The target is an anti-sigma factor antagonist from Pseudonocardia, possibly a single domain of it: MSSHPEPLHLDVGTEADGRPRVTVRGELSYITAPAVDEQLRALPGPGPGHGGADVVIDLAEVSFCDSSGLAALLSAHRRTSRRGGTVVLRSPQGPMRRILRLTGVEVLFEIEETHAADLDAAAGSQA

The starting binder is a nanobody, numbered sequentially along its chain: EVQLVESGGGLVQAGGSLRLSCVASGITLGDRFMAWYRQPPGNERDWVATIYETVEGTADSVKGRFTVSRDNAKNTLYLQMNSLEPEDTATYYCWDFFTNIWGQGTLVTVSS

All structures, and all gains, losses and ties in binding, are computational estimates rather than measurements.

With F33Y applied to CDR1 of the starting design, predicted binding to the target was reduced. Neither design could be placed reliably on the target, so contacts offered no explanation. The starting design remained the running best.

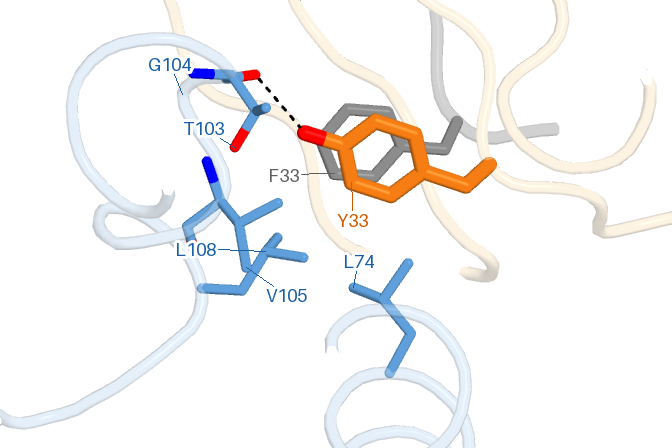
F33Y is shown near target L74, T103, G104, V105 and L108, with the old side chain gray, the new one orange and the target's residues blue. Each close-up shows one of several predicted models, with close polar atoms joined by dashes; only those that persist from model to model count as bonds in the text.

The Y52W/E53Y variant, altered in CDR2, was built from the running best and was predicted to be the weaker binder. Both side chains grew bulkier and a negative charge disappeared, but without a dependable pose neither mutation could be blamed. Both were dropped.

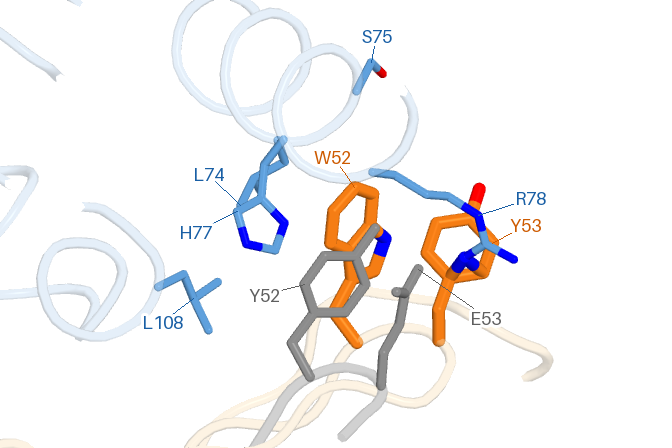
Y52W/E53Y is shown near target L74, H77, R78 and L108.

The F33S/E53L/F98L variant was expected to leave the binder less able to bind the target. It removed two aromatic rings and a charge across the three CDRs. The pose was still uncertain and the cause unclear, so the starting design stayed.

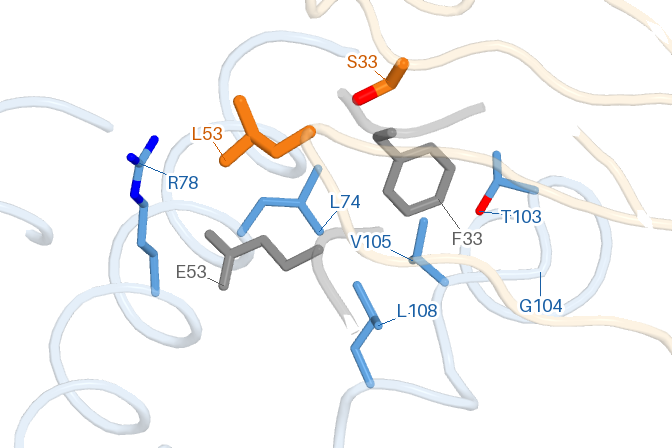
F33S and E53L are shown near target L74, R78, V105 and L108.

With Y52F applied, predicted binding was enhanced. A credible pose emerged, with the binder's F52 resting against target L74, H77, R78 and L108. Phenylalanine is tyrosine without the hydroxyl, and a nonpolar ring plausibly suited this patch of two leucines, a histidine ring and the hydrocarbon stem of an arginine. This variant became the running best.

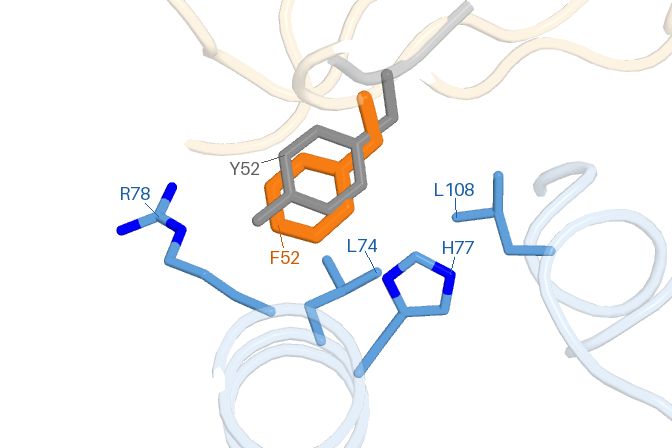
Y52F is shown with target L74, H77, R78 and L108.

The F52L/G57R/F97Y variant was modelled as a far weaker binder, and it no longer had a reliable pose. In the running best, F52 had covered its patch, G57 had grazed target V107, and F97 in CDR3 had lain against target S67, L70, A71 and L74. Losing a ring, adding a large charged side chain or bringing a hydroxyl to a mostly nonpolar surface could each have hurt. None was kept.

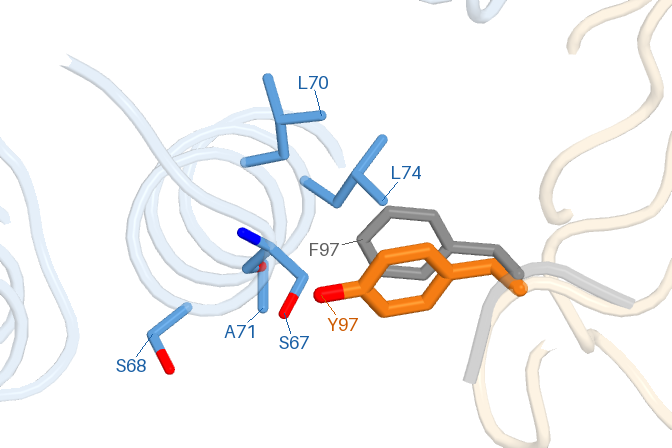
F97Y is shown near target S67, L70, A71 and L74, with the variant laid onto the earlier design's pose.

The E53Y/F97L variant was expected to leave the binder about as able to bind as before. Y53 still leaned on target R78 but could not form the salt bridge that E53 had made. L97 reached the same four target residues as F97, suggesting that this site did not require a ring. The binder's framework W47 also gained packing against target T103. The running best was unchanged.

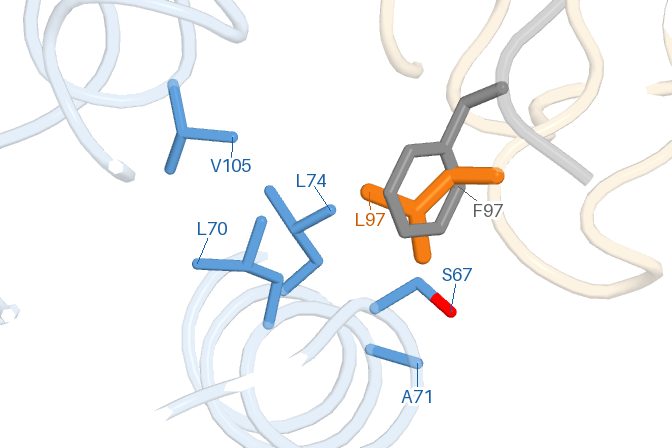
F97L is shown with target S67, L70, A71 and L74.

With G30E applied to CDR1, predicted binding was maintained. Neither glycine nor glutamate made lasting contact with the target, which probably explains the tolerance. Elsewhere, the binder's D31 lost its salt bridge to target R78, while W47 settled against target T103. The mutation was not adopted.

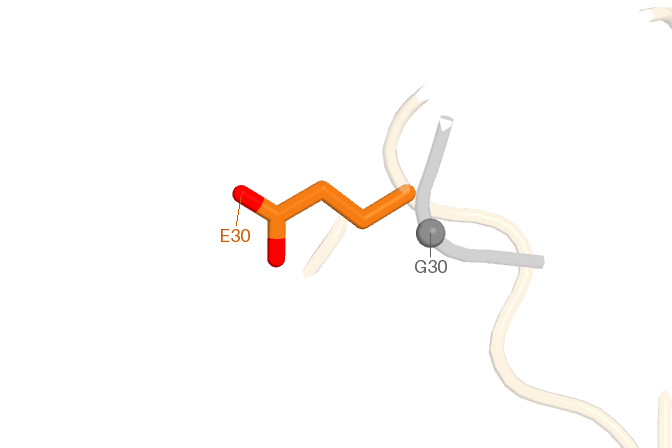
G30E is shown, with no target residue close enough to be drawn.

The E53D/F97L/F98M variant came out as the stronger binder in the predictions. The shorter D53 kept the negative charge but paired with target R82 instead of R78. The binder's D31 added packing and a backbone hydrogen bond to R78, and W47 met target T103. L97 held target S67 and L70 but lost A71 and L74, while M98, like F98, only brushed target A71. Engaging both arginines may have helped, though no single mutation could be credited. All three were carried forward.

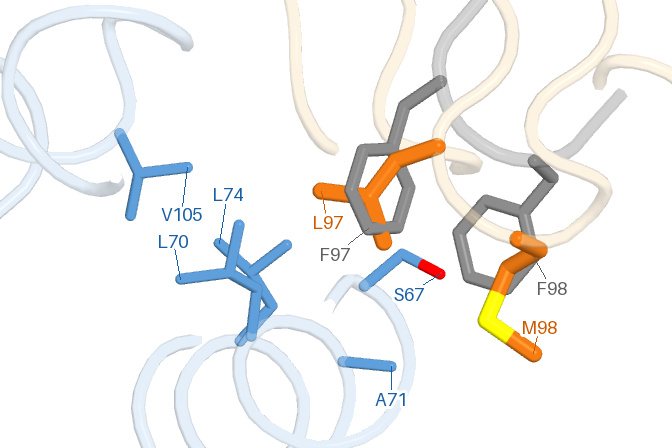
F97L and F98M are shown near target S67, L70, A71 and L74.

The F33Y variant of this new running best was predicted to leave the binder better able to bind. Y33 preserved the ring's packing against target L74, V105 and L108 and added hydrogen bonds to the target backbone at T103, G104 and V105. These apparently outweighed the loss of the binder's hydrogen bonds from D31 to target R78 and from T50 to target T103. The same mutation had fared worse in the starting design, so the hydroxyl probably helped only once a settled pose presented it with partners. Y33 was kept.

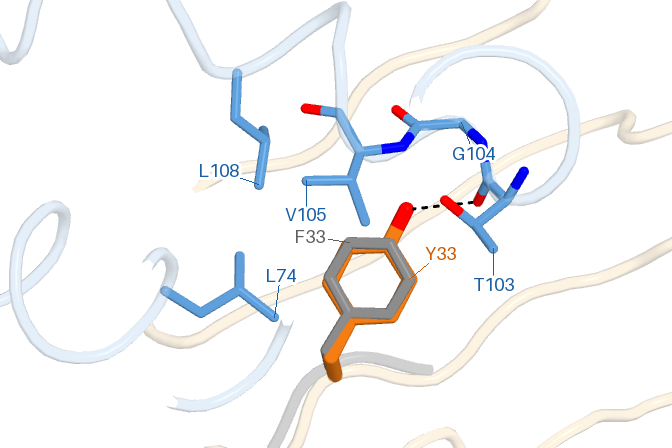
F33Y is shown with target L74, T103, G104, V105 and L108.

With W95Y applied to CDR3, modelled binding stayed about the same. W95 had rested on target T103, whereas the smaller Y95 only grazed target S67, and the pose shifted. The binder's Y33 traded hydrogen bonds to target T103 and G104 for bonds to L74 and H77, and D31 swapped its salt bridge with target R78 for a backbone hydrogen bond. These exchanges seemed to balance, and W95 stayed.

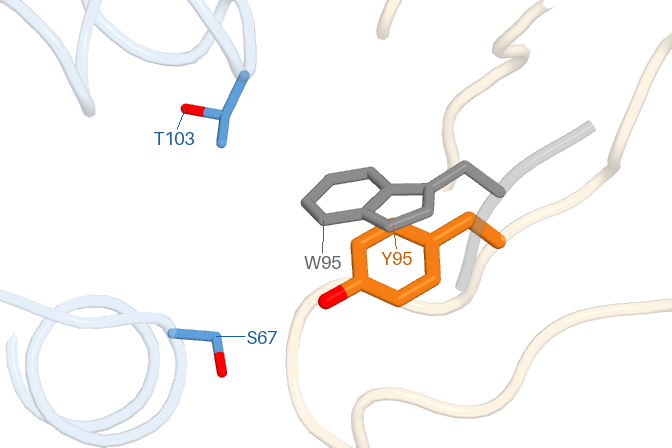
W95Y is shown near target S67 and T103.

The T50Y variant, altered in CDR2, was computed to be the weaker binder. T50 had only skimmed target T103 and G104. Y50 reached target V107 and L108, and W47 gained a hydrogen bond to the target's T103 backbone, but Y33 lost its bonds to target G104 and V105. The larger side chain may have gained packing at the expense of more valuable hydrogen bonds. It was discarded.

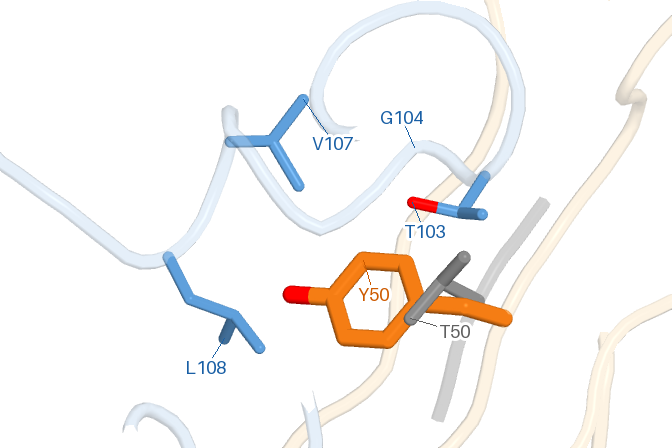
T50Y is shown with target T103, G104, V107 and L108.

The Y33F/L97M variant was expected to leave the binder less able to bind. F33 kept the packing but lost the hydrogen bonds to the target backbone, although T50 regained one to target T103. M97 touched target L70 and L74 but not S67 or A71, which L97 reached in the running best. The result fit the earlier benefit of the Y33 hydroxyl, though methionine may have contributed. Neither mutation was kept.

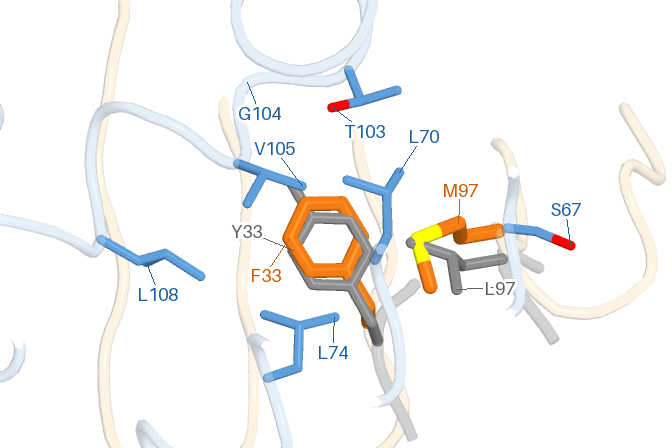
Y33F/L97M is shown with target L70, L74, T103, G104 and V105.

With W95Q applied, predicted binding was maintained. Q95 made no persistent target contact, and the pose shifted. Y33 again exchanged target T103 and G104 for L74 and H77, and D31 lost its salt bridge to target R78. Two neutral replacements suggested that the tryptophan influenced the pose more than the predicted affinity. The running best stood.

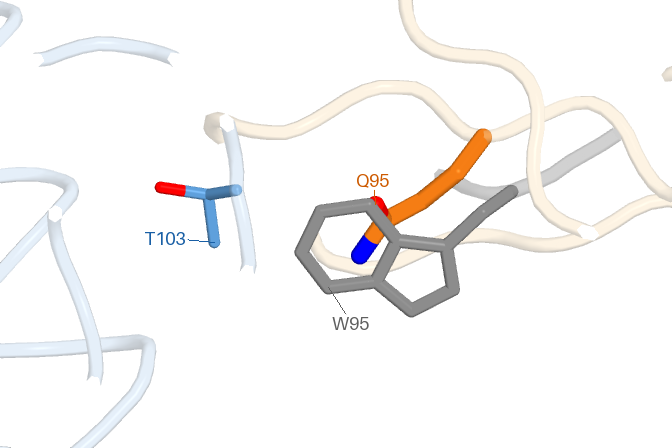
W95Q is shown near target T103.

The F52Y/L97F/M98F variant was the weaker binder by prediction. Y52 kept its packing, added target H77, and formed hydrogen bonds to target R78 and the L74 backbone. F97 covered the same residues as L97, F98 lost the light touch on target A71, and D31 gained a backbone hydrogen bond to target R78. These contacts did not explain the decline. One possibility, consistent with the Y52F trial, was that burying the hydroxyl cost more than its bonds repaid. The variant was dropped.

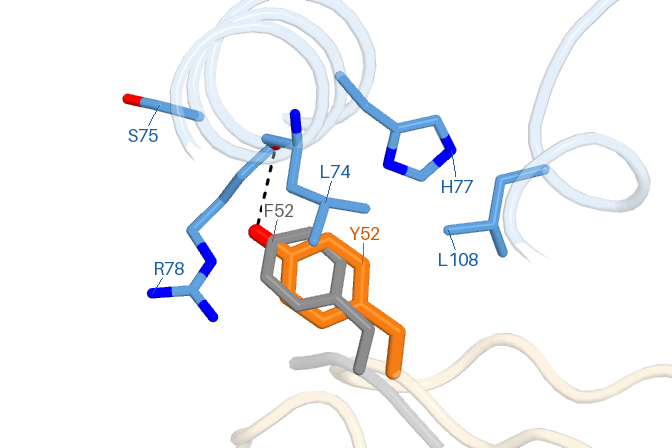
F52Y is shown with target L74, H77, R78 and L108.

The G30E/M98Y variant was predicted to leave the binder better able to bind. E30 made no lasting target contact, but Y98 packed against target A71, which M98 had only brushed and L97 now released. D53 added a salt bridge to target R78, while D31 exchanged its own for a backbone hydrogen bond. G30E alone had been neutral in an earlier design, hinting at Y98 as the cause, but M98Y was not tested alone. Both were carried forward.

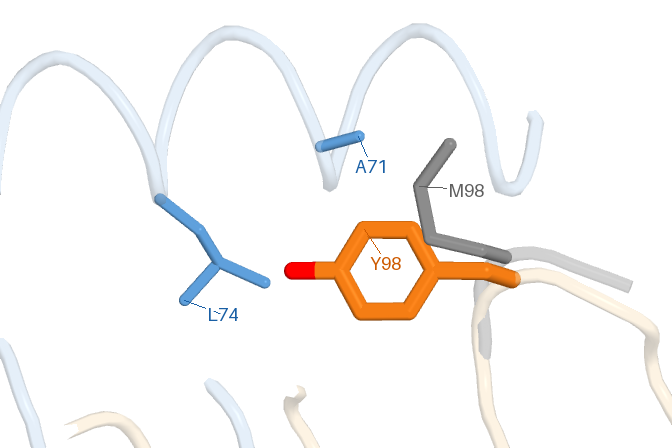
M98Y is shown near target A71 and L74.

With Y33I/F52Y/L97T applied, predicted binding was reduced. I33 lay against target L70, A71 and L74, losing V105, L108 and the backbone hydrogen bonds. Y52 met target A71 and L74 but left H77, R78 and L108. T97 gave up target L70 and L74 for a hydrogen bond to S67 and packing on T103, and D53 lost its salt bridge to target R82. The interface appeared broadly rearranged, with no single mutation clearly responsible, and the running best was retained.

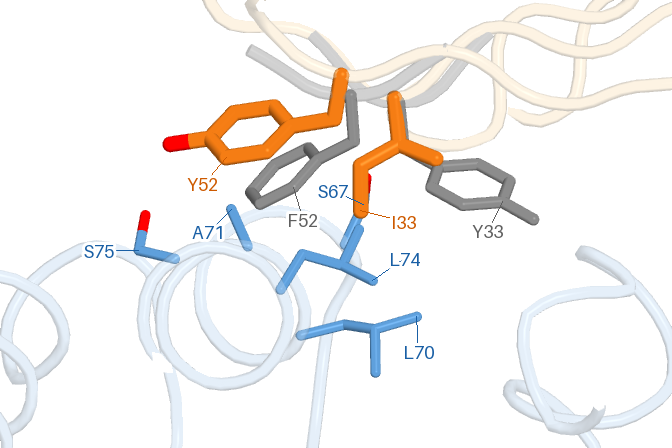
Y33I and F52Y are shown near target L70, A71 and L74, with the old binder laid onto the new pose.

The best design overall carried G30E/F33Y/Y52F/E53D/F97L/F98Y. It had a confidently modelled interface and was predicted to bind far better than the starting design.

Its sequence is: EVQLVESGGGLVQAGGSLRLSCVASGITLEDRYMAWYRQPPGNERDWVATIFDTVEGTADSVKGRFTVSRDNAKNTLYLQMNSLEPEDTATYYCWDLYTNIWGQGTLVTVSS

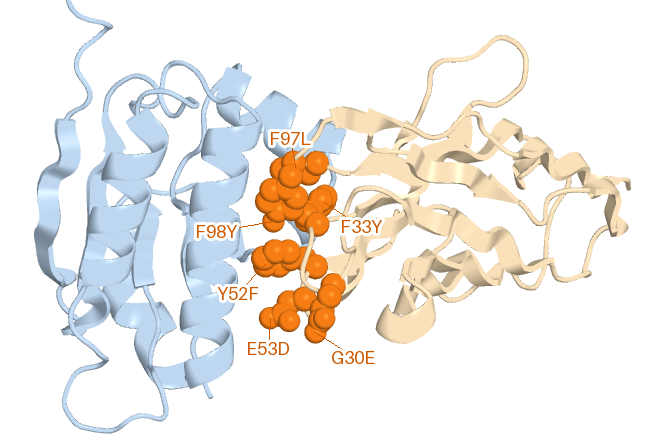
The final complex is shown with the target pale blue, the binder pale orange and the side chains that differ from the start as orange spheres.

Against this target, the predictions favor covering a largely nonpolar, helical surface around L70, A71, L74, V105 and L108 while satisfying the polar groups beside it. The clearest preferences are phenylalanine at binder position 52, against target L74, H77, R78 and L108, and tyrosine at 33, whose ring packs while it hydrogen bonds to the target backbone from T103 to V105.

The supporting positions are less firmly established. The models favor an acidic residue at binder position 53 facing target R78 and R82, a hydrophobic one such as leucine at 97 against target L70 and L74, and tyrosine at 98 over target A71. The binder's unchanged D31, Y37, W47 and V55 complete the interface, meeting target R78, the L102 backbone, T103/G104/V107 and L108, respectively. Binder positions 30 and 95 appear tolerant. The predictions argue against a hydroxyl at 52, a bulky ring at 50, and losing the Y33 hydroxyl once the pose is established.